Client: The target is a bacterial VapC family toxin from a type II toxin-antitoxin system.

Target sequence: MNVLLDTHVLLWTLADSRKLSPAAVRVYQNPGNVIYVSAASFWEIGIKISLGKLSLHTANWTGELGKELELNGIRWLPIELAHCALVATLPFHHRDPFDRLLVAQALHEGMALMTADAALAAYEIKVVW

Starting binder: SEKERMEKEIKELLKEFKEVLKEAKKVAKKLKGEKRKAFERYISSKQYLVEEALENGPLDVRIAQIKTQTELIRRSAEEAKAAQ

A model of the two together, with the target as the first chain:
Amino acid sequence: MNVLLDTHVLLWTLADSRKLSPAAVRVYQNPGNVIYVSAASFWEIGIKISLGKLSLHTANWTGELGKELELNGIRWLPIELAHCALVATLPFHHRDPFDRLLVAQALHEGMALMTADAALAAYEIKVVW
Amino acid sequence: SEKERMEKEIKELLKEFKEVLKEAKKVAKKLKGEKRKAFERYISSKQYLVEEALENGPLDVRIAQIKTQTELIRRSAEEAKAAQ
């Protein structure tokens, strides 16, 4: 199963793993799953740090997250024009622009979305939590 | 048996993991304020993941994760120490 992490799940994996659900942990434990992280999540994290709304354990968070992705075999998902086009047609079940882009990516790529936000299930994507 | 070999490897890897945790905790004590709190939370998160959350998973996955988390903690501690 191809699984896209939302931004909060990515951050919890890095520095607050007690917040991961048992189902989320089981996804990491199953080698048949391929886990992806979106460029949109890194952009969201950068914005939140610049606004003073997020502080991480290291100033080199991009380097450390990059190494975590590499060592765990987690794949990078860039933002493509098709993802942007799909966002424009999404109904407004949810208004957060970062979450809307992640939903569009999950829909276009046929991925499940790992998120604690049950409201995103309204988009007819597979939600894992 | 293969299972016995993997269980022995896990035991040795956990020993190394605990040594790296101990060194990371020493580095954390030299940090101040929010940097110390954030680094301590990071260490605690990785310890929980390795020692509790993944404990009952498939043995080959556990081996890979112990190696990965040990390397990540080692690198983060070295970087934090160098930044002082």
């Amino acid at each position: 199963m191809n699984v896209l992490l939302d931004t909060h799940v990515l951050l919890w994996t890095l520095a607050d793993s007690r917040k991961l659900s048992p189902a989320a942990v089981r996804v990491y434990q199953n080698p048949g799953n391929v886990i992806y992280v979106s460029a949109a999540s890194f952009w969201e994290i950068g914005i939140k740090i610049s606004l003073g709304k997020l502080s991480l354990h290291t100033a080199n968070w991009t380097g450390e997250l990059g190494k975590e992705l590499e060592l765990n075999g987690i794949r990078w998902l860039p933002i493509e024009l098709a993802h942007c086009a799909l966002v424009a047609t999404l109904p407004f079940h949810h208004r957060d622009p970062f979450d809307r882009l992640l939903v569009a990516q999950a829909l276009h790529e046929g991925m499940a979305l790992m998120t604690a936000d049950a409201a995103l299930a309204a988009y007819e994507i597979k939600v894992v939590w | 048996s293969e299972k016995e070999r993997m269980e022995k490897e896990i035991k040795e890897l956990l020993k190394e993991f605990k040594e790296v945790l101990k060194e990371a905790k020493k580095v954390a004590k030299k940090l101040k304020g929010e940097k110390r709190k954030a680094f301590e939370r990071y260490i605690s998160s990785k310890q929980y993941l390795v020692e509790e959350a993944l404990e009952n998973g498939p043995l080959d996955v556990r081996i890979a994760q112990i190696k990965t988390q040990t390397e990540l903690i080692r690198r983060s501690a070295e970087e934090a120490k160098a930044a002082q």

Consultant: Every structure and binding outcome here is computed, and nothing is measured.

Client: The first mutant changes the binder's Y to Q at position 42, V to G at 61 and L to Y at 72. What happens?

Consultant: Predicted binding is much weaker. In the starting binder, Y42 on helix 2 rests against target H57. On helix 3, V61 grazes target Q29, and L72 lies against target K67, E68 and L71. The mutant has no reliable placement on the target, and no single mutation can be blamed. The starting design remains the current lead.

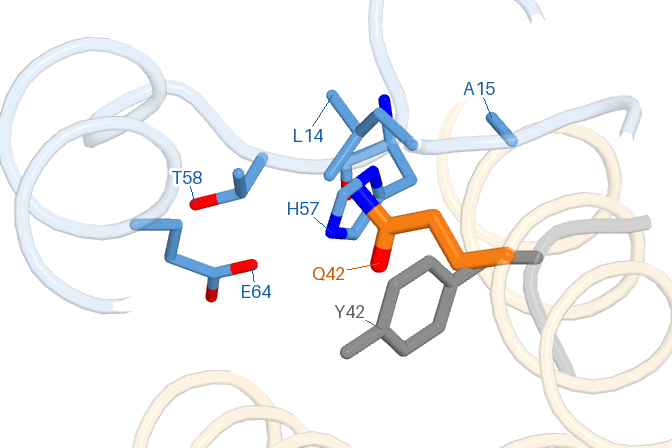
Y to Q at position 42 is overlaid on the earlier pose near target H57, with the old side chain gray, the new one orange and target residues blue. These views use one predicted model apiece and draw its polar contacts as dashes; the description keeps to bonds found in a majority of the models.

Client: What about S to K at position 45?

Consultant: It is predicted to be strongly deleterious. Binder S45, on helix 2, nestles against target A15 and D16, hydrogen bonding to the backbone of D16 and S17 and to the S17 side chain. With lysine, no convincing complex forms in the model. A long, charged side chain probably cannot fit so close to the target backbone.

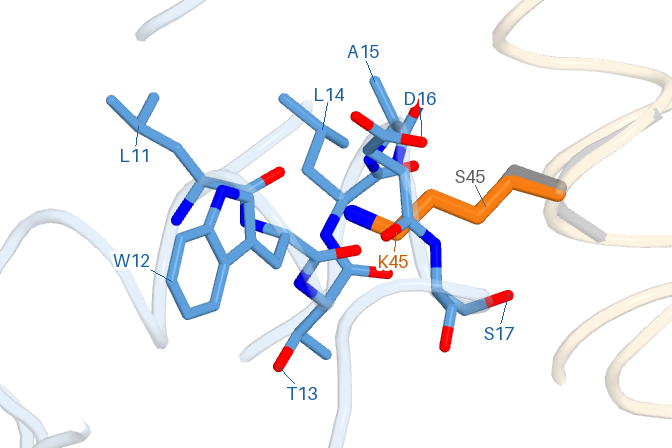
S to K at position 45 is overlaid on the earlier pose beside target A15, D16 and S17.

Client: And A to F at position 38, F to Q at 39 and S to A at 45?

Consultant: This mutant is predicted to impair binding. Binder A38 and F39 both lean on target H57 from helix 2. The mutations add bulk at one, remove a ring at the other and delete the hydroxyl of binder S45. The new binding mode is uncertain, and their effects cannot be separated.

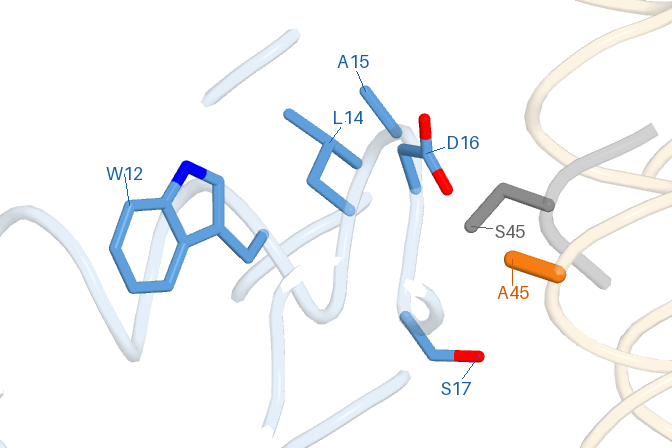
S to A at position 45 appears with target A15, D16 and S17.

Client: How does R to L at position 75 fare?

Consultant: Predicted binding is far weaker. Binder R75, on helix 3, lies against target K67 despite their shared positive charge. Removing that repulsion might look helpful, yet the leucine mutant has no dependable pose. The contacts do not explain the loss.

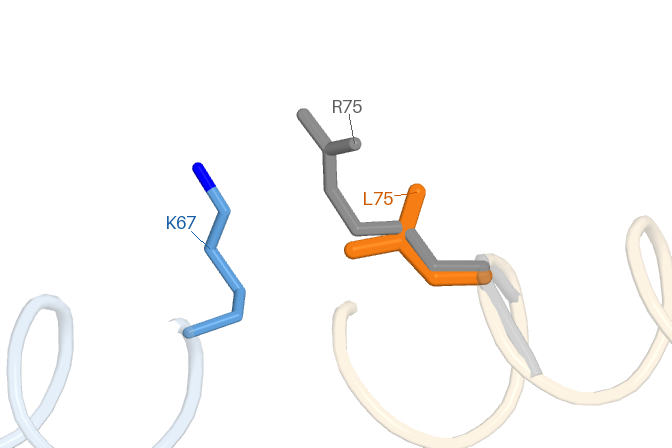
R to L at position 75 is set on the earlier pose next to target K67.

Client: Take R to K at position 41, K to Q at 46 and V to A at 61.

Consultant: Together they are predicted to be highly deleterious. Binder R41 and V61 only brush target A15 and Q29, respectively, whereas K46 on helix 2 forms a salt bridge with target E68. Neutral glutamine cannot keep that charge pairing, a plausible cause, though there is no trustworthy mutant complex to inspect.

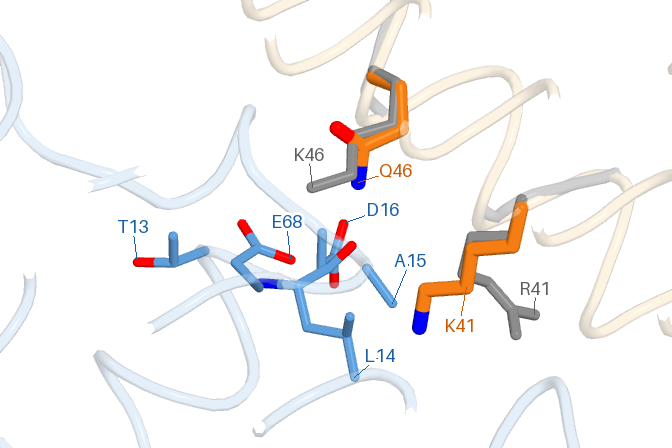
K to Q at position 46 and R to K at 41 are overlaid on the earlier pose near target A15, D16 and E68.

Client: What does L to N at position 49 do?

Consultant: It is predicted to impair binding severely. Binder L49, on helix 2, only skims target S17, yet asparagine leaves the binder without a clear placement. That faint contact hardly explains it. Leucine's hydrophobicity or greater preference for helices may matter.

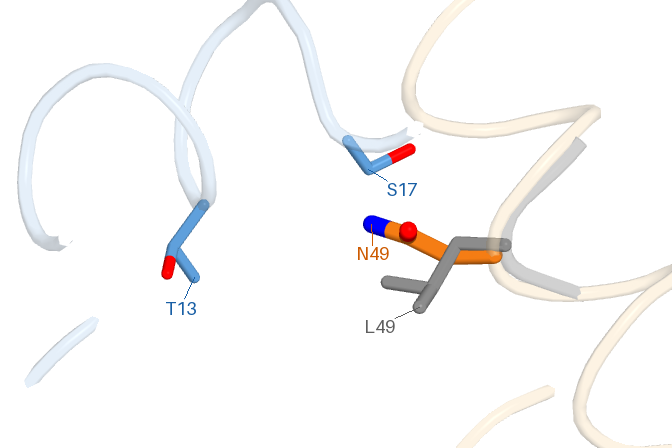
L to N at position 49 is placed on the earlier pose by target T13 and S17.

Client: Suppose we combine Y to S at position 42, Y to E at 48 and E to H at 79.

Consultant: Predicted binding becomes much weaker. Binder Y42 covers target H57, Y48 lies along target S17 and R18, and E79 on helix 3 hydrogen bonds to target N60. Losing both aromatic rings probably costs packing, but the mutant's own contacts are unresolved.

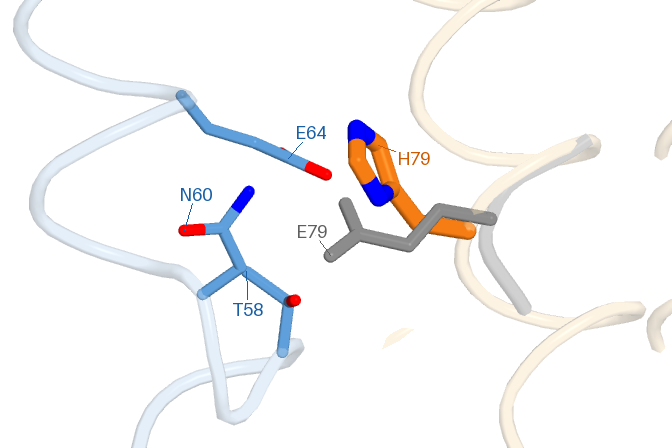
E to H at position 79 is overlaid on the earlier pose among target T58, N60 and E64.

Client: What about L to A at position 72?

Consultant: Predicted binding is much stronger, and this mutant becomes the current lead. Where leucine presses on target K67, E68 and L71, alanine just grazes the latter two. Hydrogen bonds appear from binder Y42 to target E68, binder S44 to target R18, and the binder's L49 backbone to target Q29. Binder L54 and Q65 lose their contacts with target Q29 and N72, and the charge of binder R75 is no longer close to that of target K67. The smaller side chain may let the helices settle differently in this sequence.

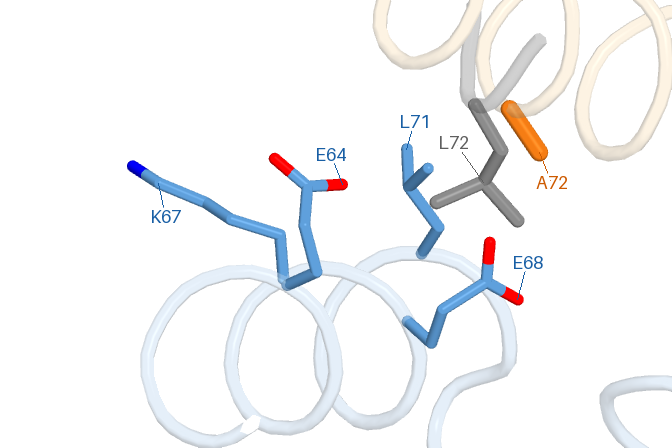
L to A at position 72 is shown with target K67, E68 and L71.

Client: From there, what of A to N at position 38, S to E at 45 and K to M at 46?

Consultant: The combination is predicted to be very deleterious. Asparagine replaces binder A38 against target H57, glutamate brings bulk and negative charge near target D16, and methionine cannot keep lysine's bonds to target E68 and the L14 backbone. Any of these could contribute, and no credible pose emerges.

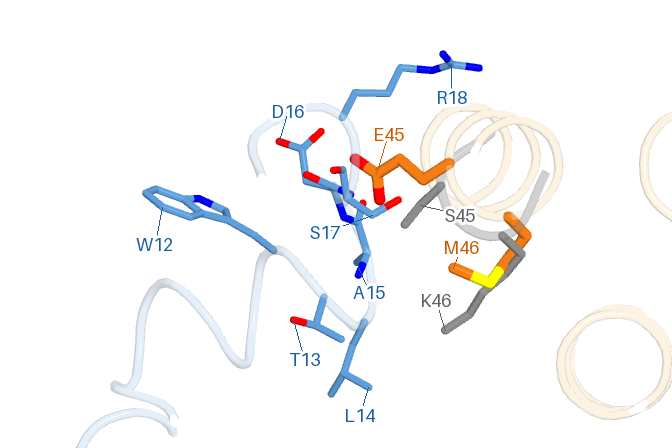
S to E at position 45 and K to M at 46 are laid on the earlier pose near target L14, D16 and S17.

Client: And A to V at position 38, Y to F at 48 and L to M at 49?

Consultant: They are predicted to impair binding greatly. The binder shifts, so its residue 38 meets target R18 instead of H57. Binder F48 and M49 make no lasting contact, giving up target S17, R18 and Q29, and binder S45 and Q65 lose hydrogen bonds. Even conservative mutations can together displace an interface.

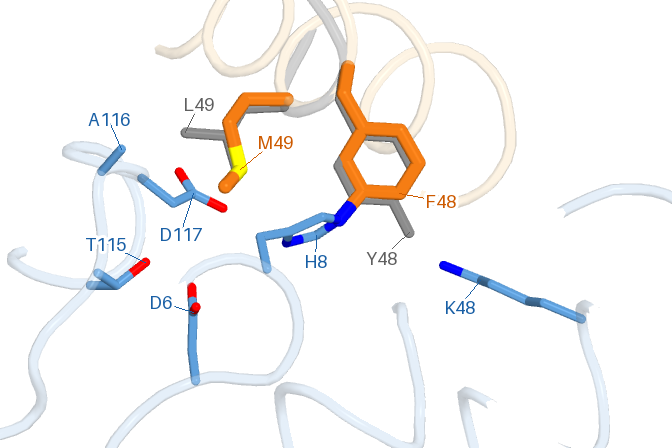
L to M at position 49 and Y to F at 48 are drawn near target D6, H8 and D117, with the earlier binder laid on the mutant's pose.

Client: How about S to R at position 45, K to M at 46 and L to R at 49?

Consultant: Predicted binding is far weaker, with no settled pose. Binder S45 and L49 both sit by target S17, where two arginines would plausibly be crowded and repelled by target R18. Methionine also removes the charge that pairs with target E68.

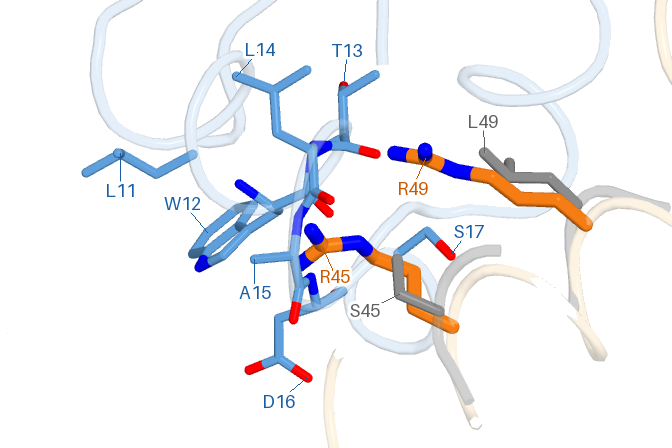
S to R at position 45 and L to R at 49 are overlaid on the earlier pose beside target A15, D16 and S17.

Client: Consider R to Y at position 41, V to F at 61 and R to Q at 75.

Consultant: That set is predicted to be strongly deleterious. In the current lead, R41 brushes target A15, V61 rests on target P31, and R75 lies against target K67 while forming a salt bridge with target E64. Losing that bridge or adding bulky rings could be responsible, but the mutant cannot be placed reliably.

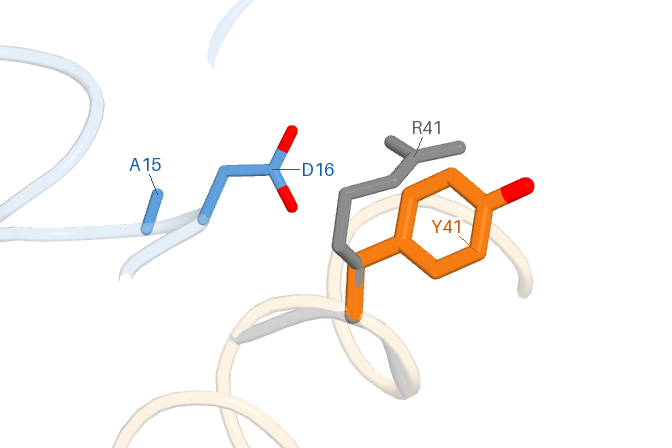
R to Y at position 41 is set on the earlier pose near target A15 and D16.

Client: What does R to K at position 41 do alone?

Consultant: It is predicted to be neutral, so the current lead keeps arginine. Lysine trades a light touch on target A15 for packing and a salt bridge with target D16. Binder Y42 and S45 gain packing, while the S45 backbone loses its hydrogen bond to target S17. An exposed salt bridge may add little because water competes for both charges.

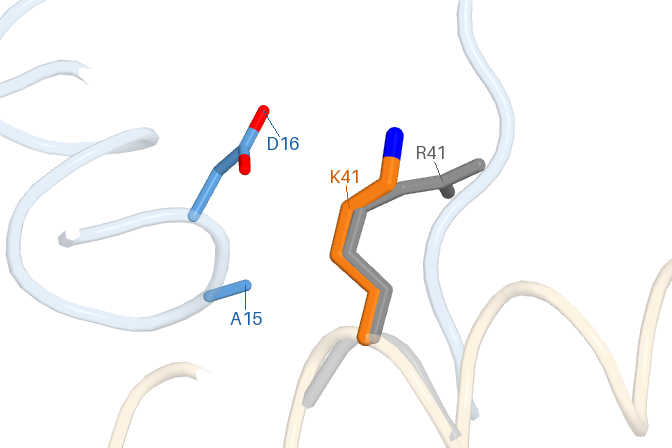
R to K at position 41 appears beside target A15 and D16.

Client: What about S to A at position 45, Q to E at 47 and A to L at 72?

Consultant: This mutant is predicted to improve binding and becomes the current lead. Binder A45 gives up serine's side-chain hydrogen bonds but tucks against target L14 and A15, keeping its backbone bond to target S17. Binder residue 47, on helix 2, has no persistent contact either way. The restored L72 again meets target K67, E68 and L71, and binder Y42 gains packing against target L14 and E68. Credit cannot be divided, but neither serine at 45 nor alanine at 72 appears essential.

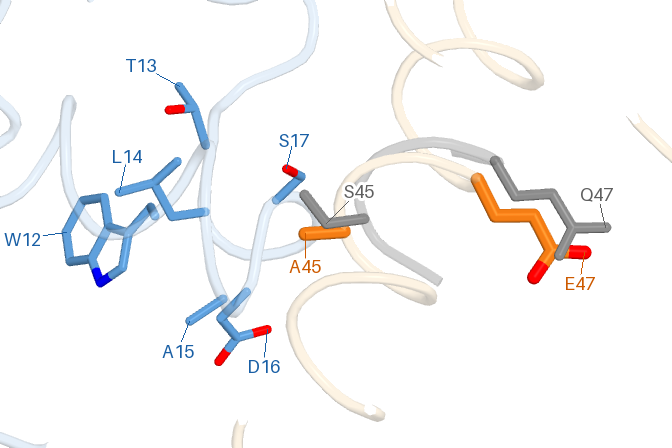
S to A at position 45 and Q to E at 47 are shown with target L14, A15 and S17.

Client: And Y to F at position 42, E to F at 52 and T to I at 68?

Consultant: They are predicted to be beneficial, and all three enter the current lead. On binder helix 2, E52 reaches only target V25, whereas F52 spreads across P22, V25 and R26. Binder F42 keeps target H57 but loses L14 and E68. On helix 3, I68 retains packing against target L71 and N72 without threonine's hydrogen bond to the L71 backbone. Burying more nonpolar surface may outweigh these losses and a few elsewhere, though no mutation is isolated.

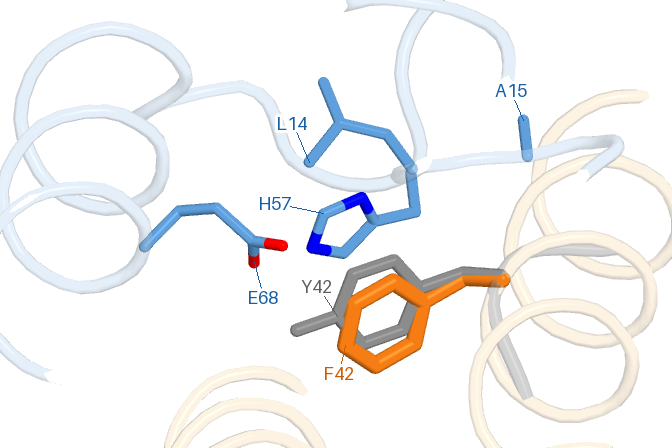
Y to F at position 42 is drawn with target L14, H57 and E68.

Client: How do F to R at position 42, F to Q at 52 and A to H at 53 fare?

Consultant: Predicted binding is much weaker. Polar side chains replace the binder's rings against target H57 and the patch around target V25, while histidine enlarges binder A53, which only grazes target Q29. Lost hydrophobic packing is a reasonable guess, although the new arrangement is undetermined.

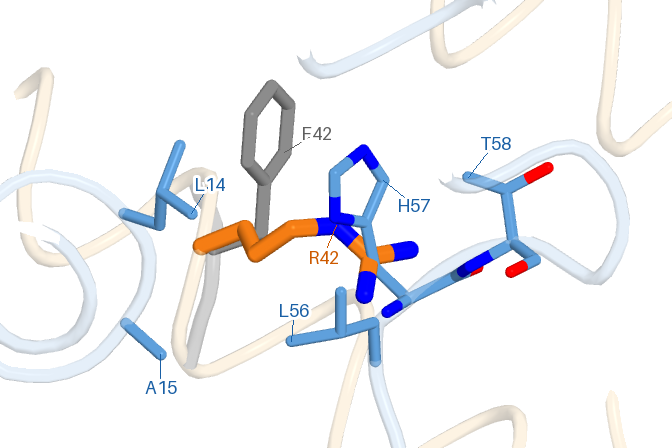
F to R at position 42 is overlaid on the earlier pose near target L14, L56 and H57.

Client: What of F to Y at position 42, F to Q at 52 and V to S at 61?

Consultant: These are predicted to impair binding sharply. Binder Y42 touches target L14 as well as H57, but Q52 keeps only target V25, losing P22 and R26. Binder S61 exchanges valine's packing on target P31 for a hydrogen bond to the target's Q29 backbone. The new contacts apparently do not make up for the nonpolar ones lost.

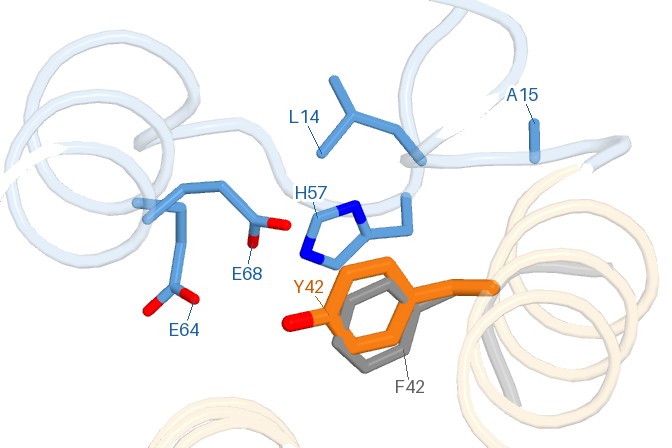
F to Y at position 42 appears with target L14, H57 and E68.

Client: Which design is best overall?

Consultant: The current lead, whose predicted binding is far stronger than the starting binder's. It carries F42, A45, E47, F52 and I68, with position 72 back to leucine.

Its sequence is: SEKERMEKEIKELLKEFKEVLKEAKKVAKKLKGEKRKAFERFISAKEYLVEFALENGPLDVRIAQIKIQTELIRRSAEEAKAAQ

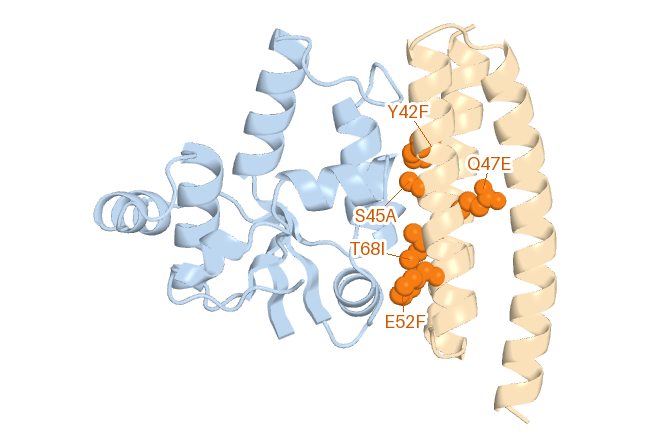
The whole complex shows the target in pale blue and the binder in pale orange, with side chains that differ from the start as orange spheres.

Client: So what does this target want from a binder?

Consultant: The predictions favor two helices with close nonpolar packing and a few polar anchors. On binder helix 2, they favor aromatics at 39 and 42, beside a small A38, against target H57. Position 45 suits alanine or serine near target A15. Binder K46 pairs with target E68, Y48 and L49 cover target S17, and F52 spans target P22, V25 and R26.

On binder helix 3, they favor valine at 61 against target P31, isoleucine or threonine at 68 by target L71, and arginine at 75. Position 72 takes alanine or leucine, depending on the surrounding sequence.

They disfavor long, charged side chains at binder position 45, asparagine at 49 and leucine at 75. Removing the charge at 46 or the rings at 42, 48 and 52 also looks unfavorable, though that evidence comes only from combined mutations.